# Antibody edits against a Mucilaginibacter receiver domain

The site on this Mucilaginibacter response regulator receiver domain posed a mixed chemical problem: hydrophobic helix surfaces and a stretch of loop backbone lay among acidic side chains. An antibody Fv had to cover nonpolar groups while accommodating the charges beside them.

Target sequence: MKKILLVDDNLDIVQIVEEVLAYEGFEVKAEMSGYGLIAIAEEYLPDLVILDYRLGDGNGGELCQQMKTCTALKHIPVIIFSAYIQPGSDLSDFGCDEVILKPFDLEVLAETVKRLLYRNAVKL

Starting Fv: VH: EVQLVESGGGLVQPKGSLKLSCAASGFTFSDFYMNWVRQAPGKGLEWVARIMPESPSYATYYADSVKDRFTISRDDSQSMLYLQMNNLKTEDTAMYYCVRVNVYIDEDNKLSYVHYWGQGTLVTVSA VL: DIQMTQSTSSLSASLGDRVTISCRASQDIRIFLNWYQQKPDGTVKVLIYYLKHLYSGVPSRFSGSGSGTDYSLTISNLEQEDIATYFCQQPVREPTTFGGGTKLEIK

Predicted complex (target, then binder):
């Protein structure tokens, strides 16, 4: 069973995204803040991480950057949810694998997660 | 204003073919998956087919009753949805609806639901 | 395929009543259940999506509940305009499927 770590400080979003991904057969661990995320990820060892860009106590892009510099975690795909891309900045500079701009469809989210989780399994 | 307008219905003989179109306006068509739903006379609703947007893929899904006979497709540059129907059977007689249904997270982190149906186009398969 | 069963095809109630319409899924569908209203003229409107979320403009006397395979639509304080046929749907697993409908009549 693939494991997903979801970080978003909006409870309603966490609840619905958790349900969507659980219905796809994923185990989901949800966190309401980015505090201590590296340690949580090292213990949980998720197969994919979803980060909201704007967190009450931080920045999802910076958390992604920290994950990508950590030997145990750098191979884990990261999706960032973002409502806005600041002029002159590129969220891909944080090393994330995908940026999903709001508004986004929940079915498209589920397909994106599956694509990233299984991108290395294709043998053609 | 969101509009979905179906066309291409008509009378066709068994084993015949017909192509339905749906012209979409009032939204960014390329961002959304689209569906065909049908209702046979005096019967309930039956989902027929779905096509995903380009991101993440143009994946297609079909009801078993139409699989290998019907092909859903889209032209994002023209905001058009299509249903190619081949080897038609009398049980394919129905009103066919173009449907946009989405559950999404908006810019304000709120769960939102969108449900738009076209007026339908009638397909009659009769000897 | 996931089969949706509405075992009650027809239901009568009085104005002001609390009415419960049942729907059973052939497998666990978690929160992914919608409710639709089809008026006698054939128009279809969504009432509730993903178990309990009211669609915009739907009166708060409508509510959804359930889990696993057993789900309910509840109408409190039944009104004349609520005369309709009610369908459940699982909207996520292909093929998406509808229940057979429950026709609601006012005594």
């Amino acid at each position: 069973m693939k494991k997903i770590l979801l970080v978003d400080d909006n409870l309603d979003i966490v609840q619905i995204v958790e349900e969507v991904l659980a219905y796809e057969g994923f185990e989901v661990k949800a966190e309401m803040s980015g505090y201590g995320l590296i340690a949580i990820a090292e213990e949980y060892l998720p197969d994919l991480v979803i980060l909201d860009y704007r967190l009450g106590d931080g920045n999802g892009g910076e958390l992604c950057q920290q994950m990508k510099t950590c030997t145990a975690l750098k191979h884990i795909p990261v999706i960032i949810f973002s409502a806005y891309i600041q002029p002159g900045s590129d969220l891909s500079d944080f090393g994330c694998d995908e940026v999903i701009l709001k508004p986004f469809d929940l079915e498209v989210l589920a397909e994106t997660v599956k694509r990233l989780l299984y991108r290395n399994a294709v043998k053609l | 204003e969101v509009q979905l307008v179906e066309s291409g219905g008509g009378l066709v003989q068994p084993k015949g073919s017909l192509k339905l179109s749906c012209a979409a306006s009032g939204f960014t068509f390329s961002d959304f998956y689209m569906n065909w739903v049908r209702q046979a006379p005096g019967k309930g609703l039956e989902w027929v087919a779905r096509i995903m947007p380009e991101s993440p893929s143009y994946a297609t899904y079909y009801a078993d009753s139409v699989k290998d006979r019907f092909t859903i497709s889209r032209d994002d540059s023209q905001s058009m949805l299509y249903l190619q129907m081949n080897n038609l059977k009398t049980e394919d007689t129905a009103m066919y609806y173009c449907v946009r249904v989405n559950v999404y997270i908006d810019e304000d982190n709120k769960l939102s639901y969108v449900h738009y149906w076209g007026q339908g186009t009638l397909v009659t398969v009769s000897a | 395929d996931i089969q949706m069963t509405q075992s009650t095809s027809s239901l009568s109630a009085s104005l002001g009543d609390r009415v419960t319409i049942s729907c059973r899924a052939s497998q666990d569908i978690r929160i992914f259940l919608n409710w639709y209203q089809q008026k006698p003229d054939g128009t279809v409107k969504v009432l509730i999506y993903y178990l309990k979320h009211l669609y915009s403009g739907v009166p708060s006397r409508f509510s959804g509940s359930g889990s696993g395979t057993d789900y309910s639509l509840t109408i409190s304080n039944l009104e004349q305009e609520d005369i309709a046929t009610y369908f459940c749907q699982q909207p996520v697993r292909e093929p998406t499927t509808f229940g057979g409908g429950t026709k609601l009549e006012i005594k």

All structures and outcomes were computed, not measured, with each edit judged by comparing predicted interfaces. Numbering runs sequentially along each chain. Antibody residues are marked heavy or light, and all others belong to the target.

Initially, the third heavy loop ran along the target's K102–L106 segment and reached I13 and I16, while the light chain covered E19, V20 and Y23.

## Heavy N109I

Heavy N109I was expected to hurt considerably. The asparagine, in the third heavy loop, had touched I13 and hydrogen-bonded to K102. Isoleucine lay against N10, D12 and I13 but could not make that bond, suggesting that this partly polar spot suited an amide better.

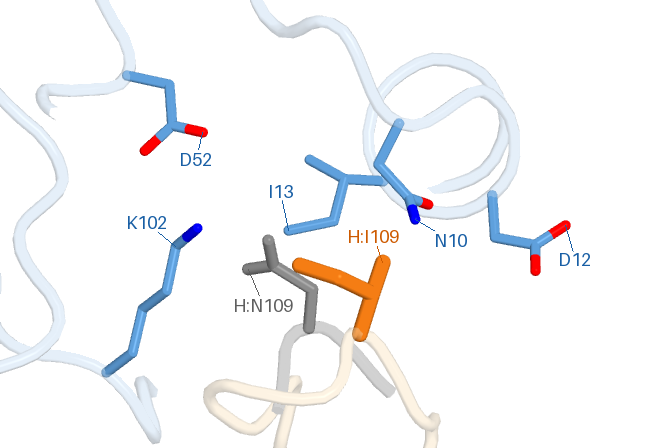
Heavy N109I is shown near N10, D12, I13 and K102, with the old side chain gray, the new one orange and target residues blue. Here and below, any dashes link polar atoms that lie close in one sampled model; the discussion ignores those that don't recur across predictions.

## Heavy E107N

Heavy E107N was expected to make little difference and was not kept. Glutamate and asparagine both only grazed A83, K102 and P103, so the charge here seemed dispensable.

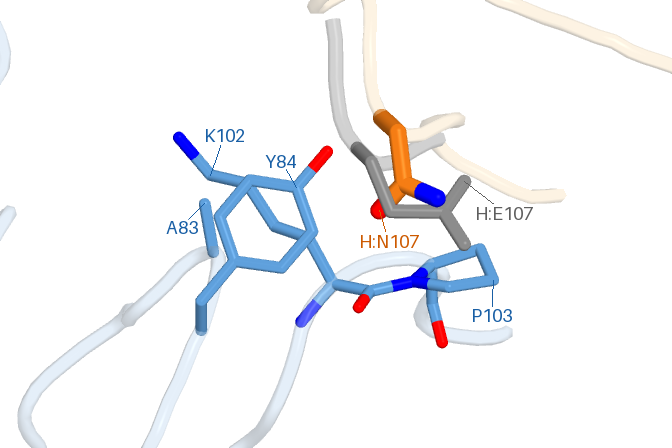
Heavy E107N is shown near A83, Y84, K102 and P103.

## Heavy P53V/N102T

Heavy P53V/N102T left predicted binding about level and was set aside. In the second heavy loop, valine gave up proline's contact with V108. In the third, threonine rested against D105 without asparagine's hydrogen bond. Neither original contact appeared essential, although the edits could have offset each other.

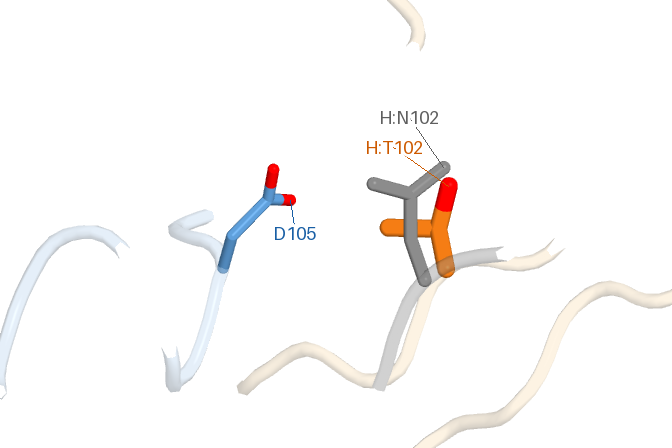
Heavy N102T is shown beside D105.

## Heavy P56N / light R93F

A large penalty was expected from heavy P56N / light R93F. Heavy P56 had touched V108, E111 and T112, whereas asparagine reached only V108. In the third light loop, phenylalanine stayed against Y23 but lost arginine's hydrogen bond to its backbone. Either loss could have been responsible.

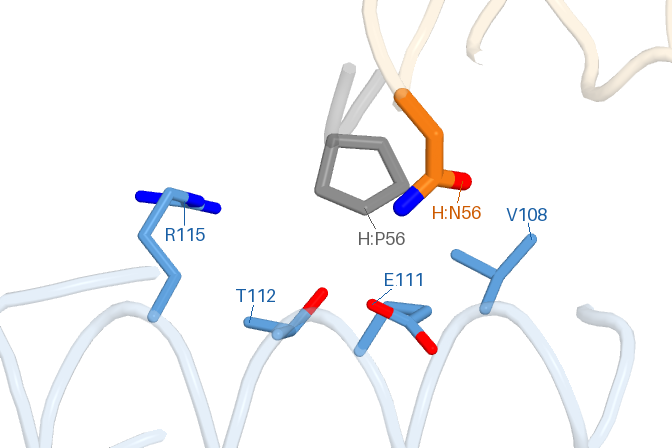
Heavy P56N is shown with V108, E111, T112 and R115.

## Light R30L

Light R30L was expected to hurt badly. This arginine in the first light loop had formed a salt bridge with E19 and leaned on Y23. Leucine merely brushed E19, and light F32 and light V92 also lost touch with Y23. Arginine probably supplied both a complementary charge and support for the surrounding packing.

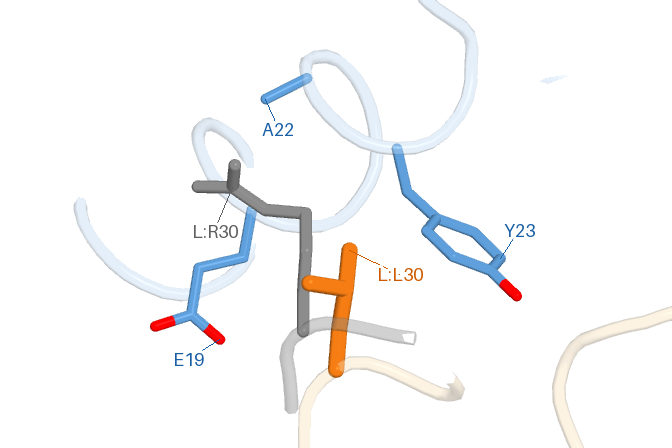
Light R30L is shown with E19, A22 and Y23.

## Heavy D106F

With heavy D106F, the design was expected to suffer greatly. Aspartate had sat at the edge of K102 and P103. Phenylalanine pressed more closely against P103, but heavy N109 lost its hydrogen bond to K102, and contacts shifted in the other heavy loops. The bulky ring may have disturbed the fit.

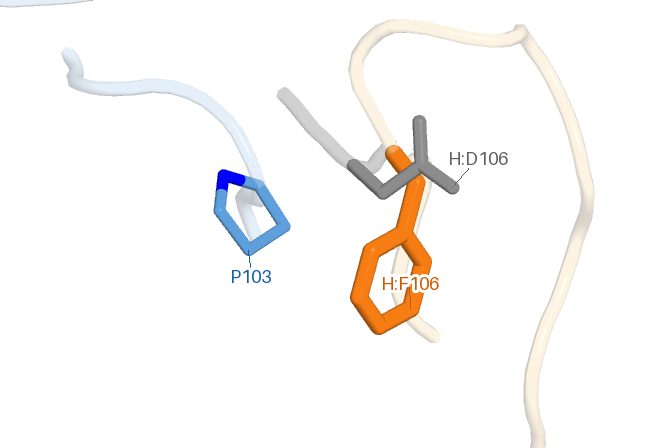
Heavy D106F is shown beside P103.

## Heavy S55N / light R93T

No appreciable change was expected from heavy S55N / light R93T, and the starting design stayed in place. Heavy S55 had only skimmed V108, and asparagine found no stable partner. Threonine at light 93 lost arginine's packing against Y23 but still hydrogen-bonded to that residue, so a small polar group apparently sufficed in this pairing.

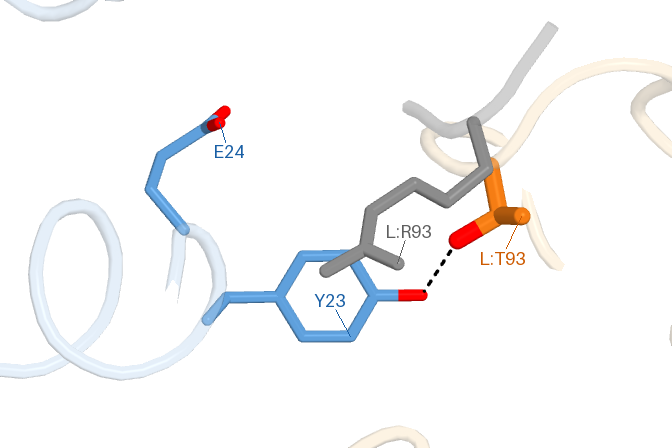
Light R93T is shown with Y23 and E24.

## Heavy S55G / light F32I

Heavy S55G / light F32I was expected to hurt severely. The variant could not be placed reliably, leaving its contacts unknown. Light F32 had spanned E19, V20 and Y23, while heavy S55 was peripheral. Losing the broad aromatic face was the likelier cause, though glycine could also have loosened the heavy loop.

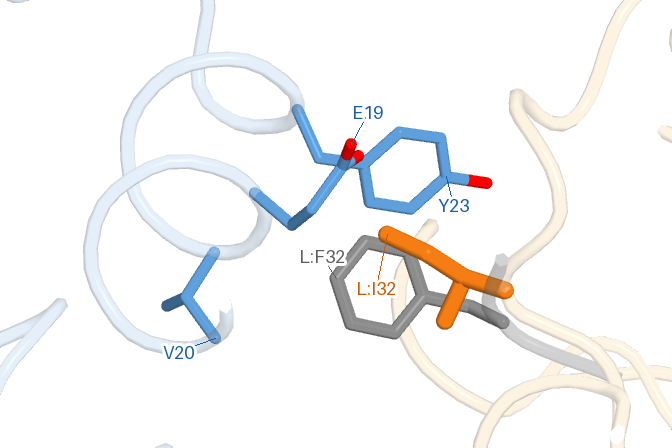
Light F32I is shown with E19, V20 and Y23, the variant laid onto the earlier design's pose.

## Heavy I105E

On its own, heavy I105E was expected to do major harm. Isoleucine had nestled among I13, F104 and L106, with its backbone hydrogen-bonded to that of F104. The glutamate variant had no trustworthy binding position, plausibly because burying a charge in this hydrophobic patch was too costly.

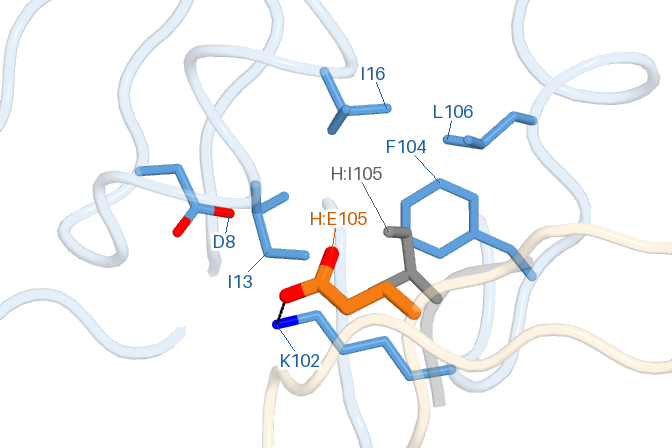
Heavy I105E is shown with D8, I13, I16, K102, F104 and L106.

## Heavy L111Q / light I31L

Predicted binding fell sharply with heavy L111Q / light I31L. Heavy L111 had covered I16, light I31 had touched E19, and the variant's placement was too uncertain to read. A polar amide beside I16 was a reasonable suspect, but the altered branching at light 31 could not be excluded.

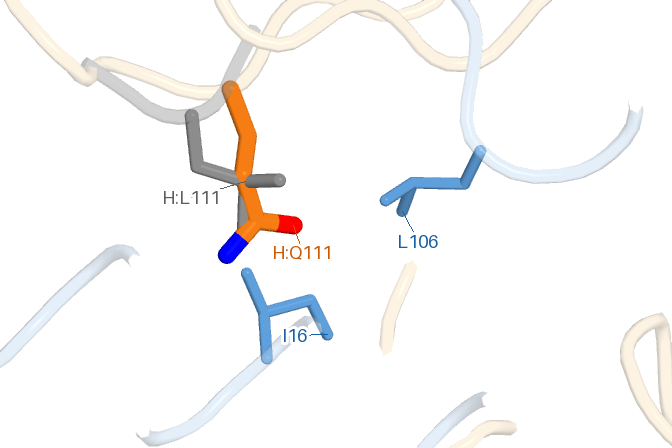
Heavy L111Q is shown with I16 and L106.

## Heavy Y33H / light H53R

Heavy Y33H / light H53R was expected to help, and it became the best design so far. Light H53, in the second light loop, had lacked a stable partner, whereas arginine reached D12 and formed a salt bridge. In the first heavy loop, histidine made lighter contact with D105 and E107 than tyrosine had. Heavy I105 also gained contact with K102, and heavy N109 a hydrogen bond to D52. The new charge pair offered a plausible explanation, but neither edit was tested alone.

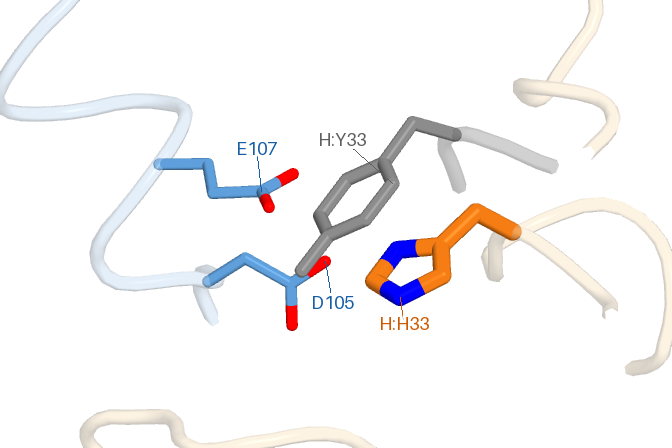
Heavy Y33H is shown with D105 and E107.

## Light I31R/R53N

Against that new design, light I31R/R53N was expected to hurt substantially. Asparagine at light 53 lost the D12 salt bridge. Arginine at light 31 traded isoleucine's packing against E19 for glancing contact with Q15 and E19. Simply placing a positive charge near an acid had not produced a replacement bridge.

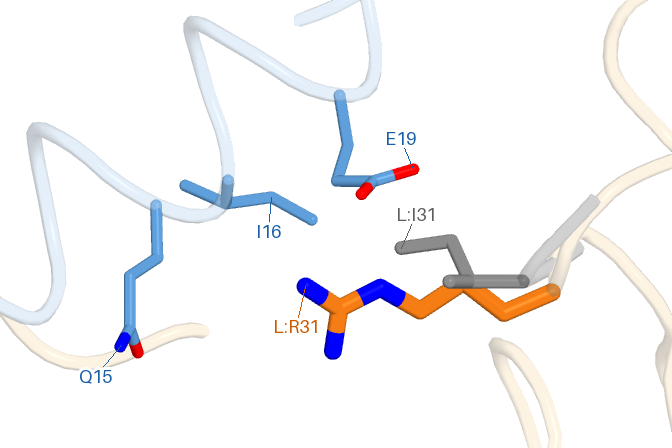
Light I31R is shown with Q15, I16 and E19.

## Light I31T/Y50R

A steep loss was expected for light I31T/Y50R. Light I31 had rested on E19 and light Y50 on I16, and the variant yielded no dependable arrangement. Both edits made these contact residues more polar, which may have suited the helix face poorly, but their effects could not be separated.

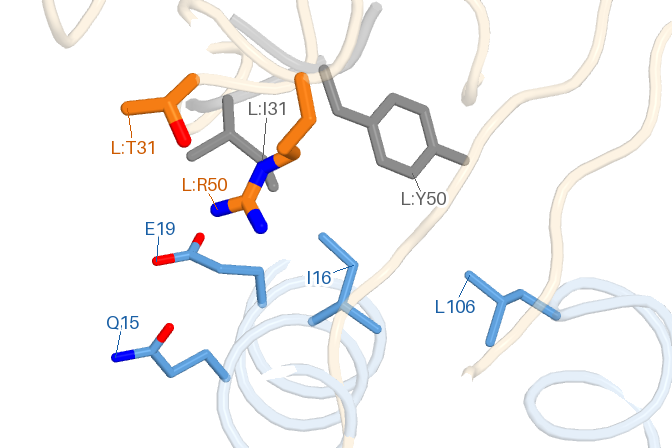
Light I31T/Y50R is shown with Q15, I16, E19 and L106, the variant laid onto the earlier design's pose.

## Heavy D106T

Heavy D106T was expected to help and joined heavy Y33H / light H53R in the best design so far. Like aspartate, threonine only grazed K102 and P103, so the contacts did not explain the gain. Removing a negative charge near an acidic target may have been useful, provided the replacement was compact, since phenylalanine had also removed it and fared poorly.

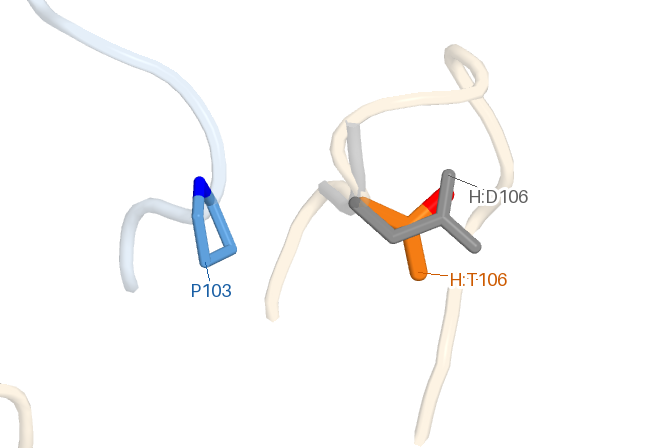
Heavy D106T is shown beside P103.

## Heavy V103T / light R30S

Heavy V103T / light R30S was expected to hurt. Threonine, similar in shape to valine, preserved both the backbone hydrogen bond and the packing with L106. Serine at light 30 still touched Y23 but lost the E19 salt bridge, the more visible change.

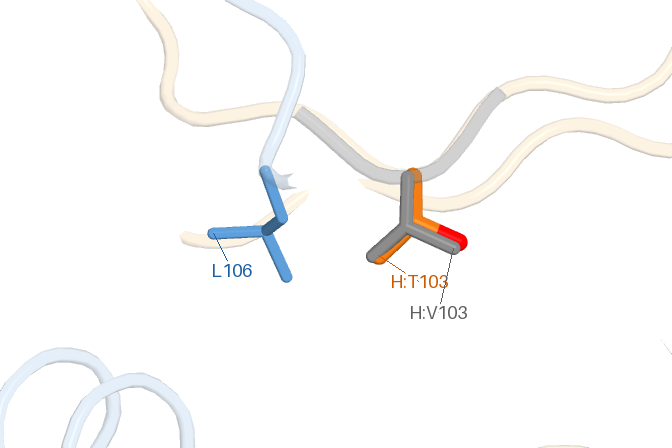
Heavy V103T is shown beside L106.

## Light R30S

Applied alone, light R30S was also expected to hurt, so the preceding setback did not require heavy V103T. Serine again kept contact with Y23 and lost the E19 bridge, and a new backbone hydrogen bond from light D28 to Y23 did not compensate. Leucine and serine both pointed to the value of that charge pair.

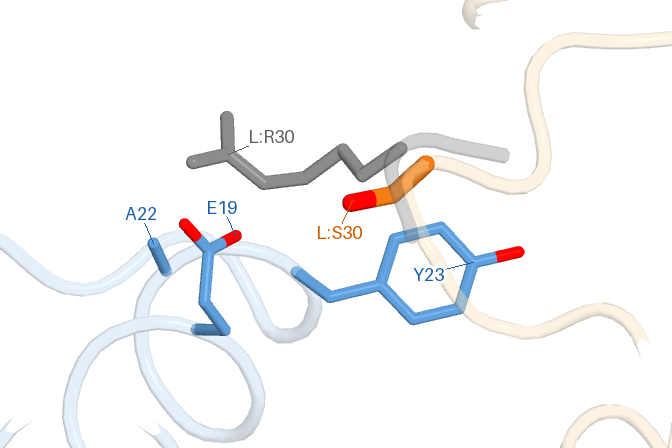
Light R30S is shown with E19, A22 and Y23.

## Heavy Y33H/D106T / light H53R

The best design overall carried heavy Y33H/D106T and light H53R. It was predicted to bind better than the start, with a confidently modelled interface.

Final Fv: VH: EVQLVESGGGLVQPKGSLKLSCAASGFTFSDFHMNWVRQAPGKGLEWVARIMPESPSYATYYADSVKDRFTISRDDSQSMLYLQMNNLKTEDTAMYYCVRVNVYITEDNKLSYVHYWGQGTLVTVSA VL: DIQMTQSTSSLSASLGDRVTISCRASQDIRIFLNWYQQKPDGTVKVLIYYLKRLYSGVPSRFSGSGSGTDYSLTISNLEQEDIATYFCQQPVREPTTFGGGTKLEIK

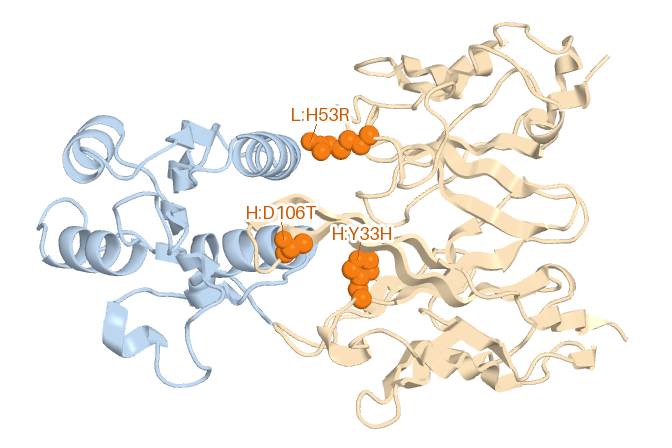
The whole final complex is shown with the target pale blue, the binder pale orange and the side chains that differ from the start as orange spheres.

## What the target wants from a binder

The predictions favored a hydrophobic center, with heavy I105 against I13, F104 and L106, and backbone hydrogen bonds from heavy V103 and heavy I105 to the target loop. Beside it, they favored a polar amide at heavy N109, which finally bonded to D8, D52 and K102, and a compact, neutral residue at heavy 106.

Along the helix, they favored keeping heavy L111 and light Y50 over I16, light I31 against E19, and aromatic light F32 across E19, V20 and Y23, although these were only tested in paired edits.

Acids were best met by arginines positioned to reach them, most clearly light R30 at E19 and probably light R53 at D12. The final model also paired heavy R50 with E107 and light R93 with E24. The changes to avoid were a charge in the hydrophobic center, a large ring at heavy 106, a nonpolar replacement for heavy N109, and loss of the E19 salt bridge.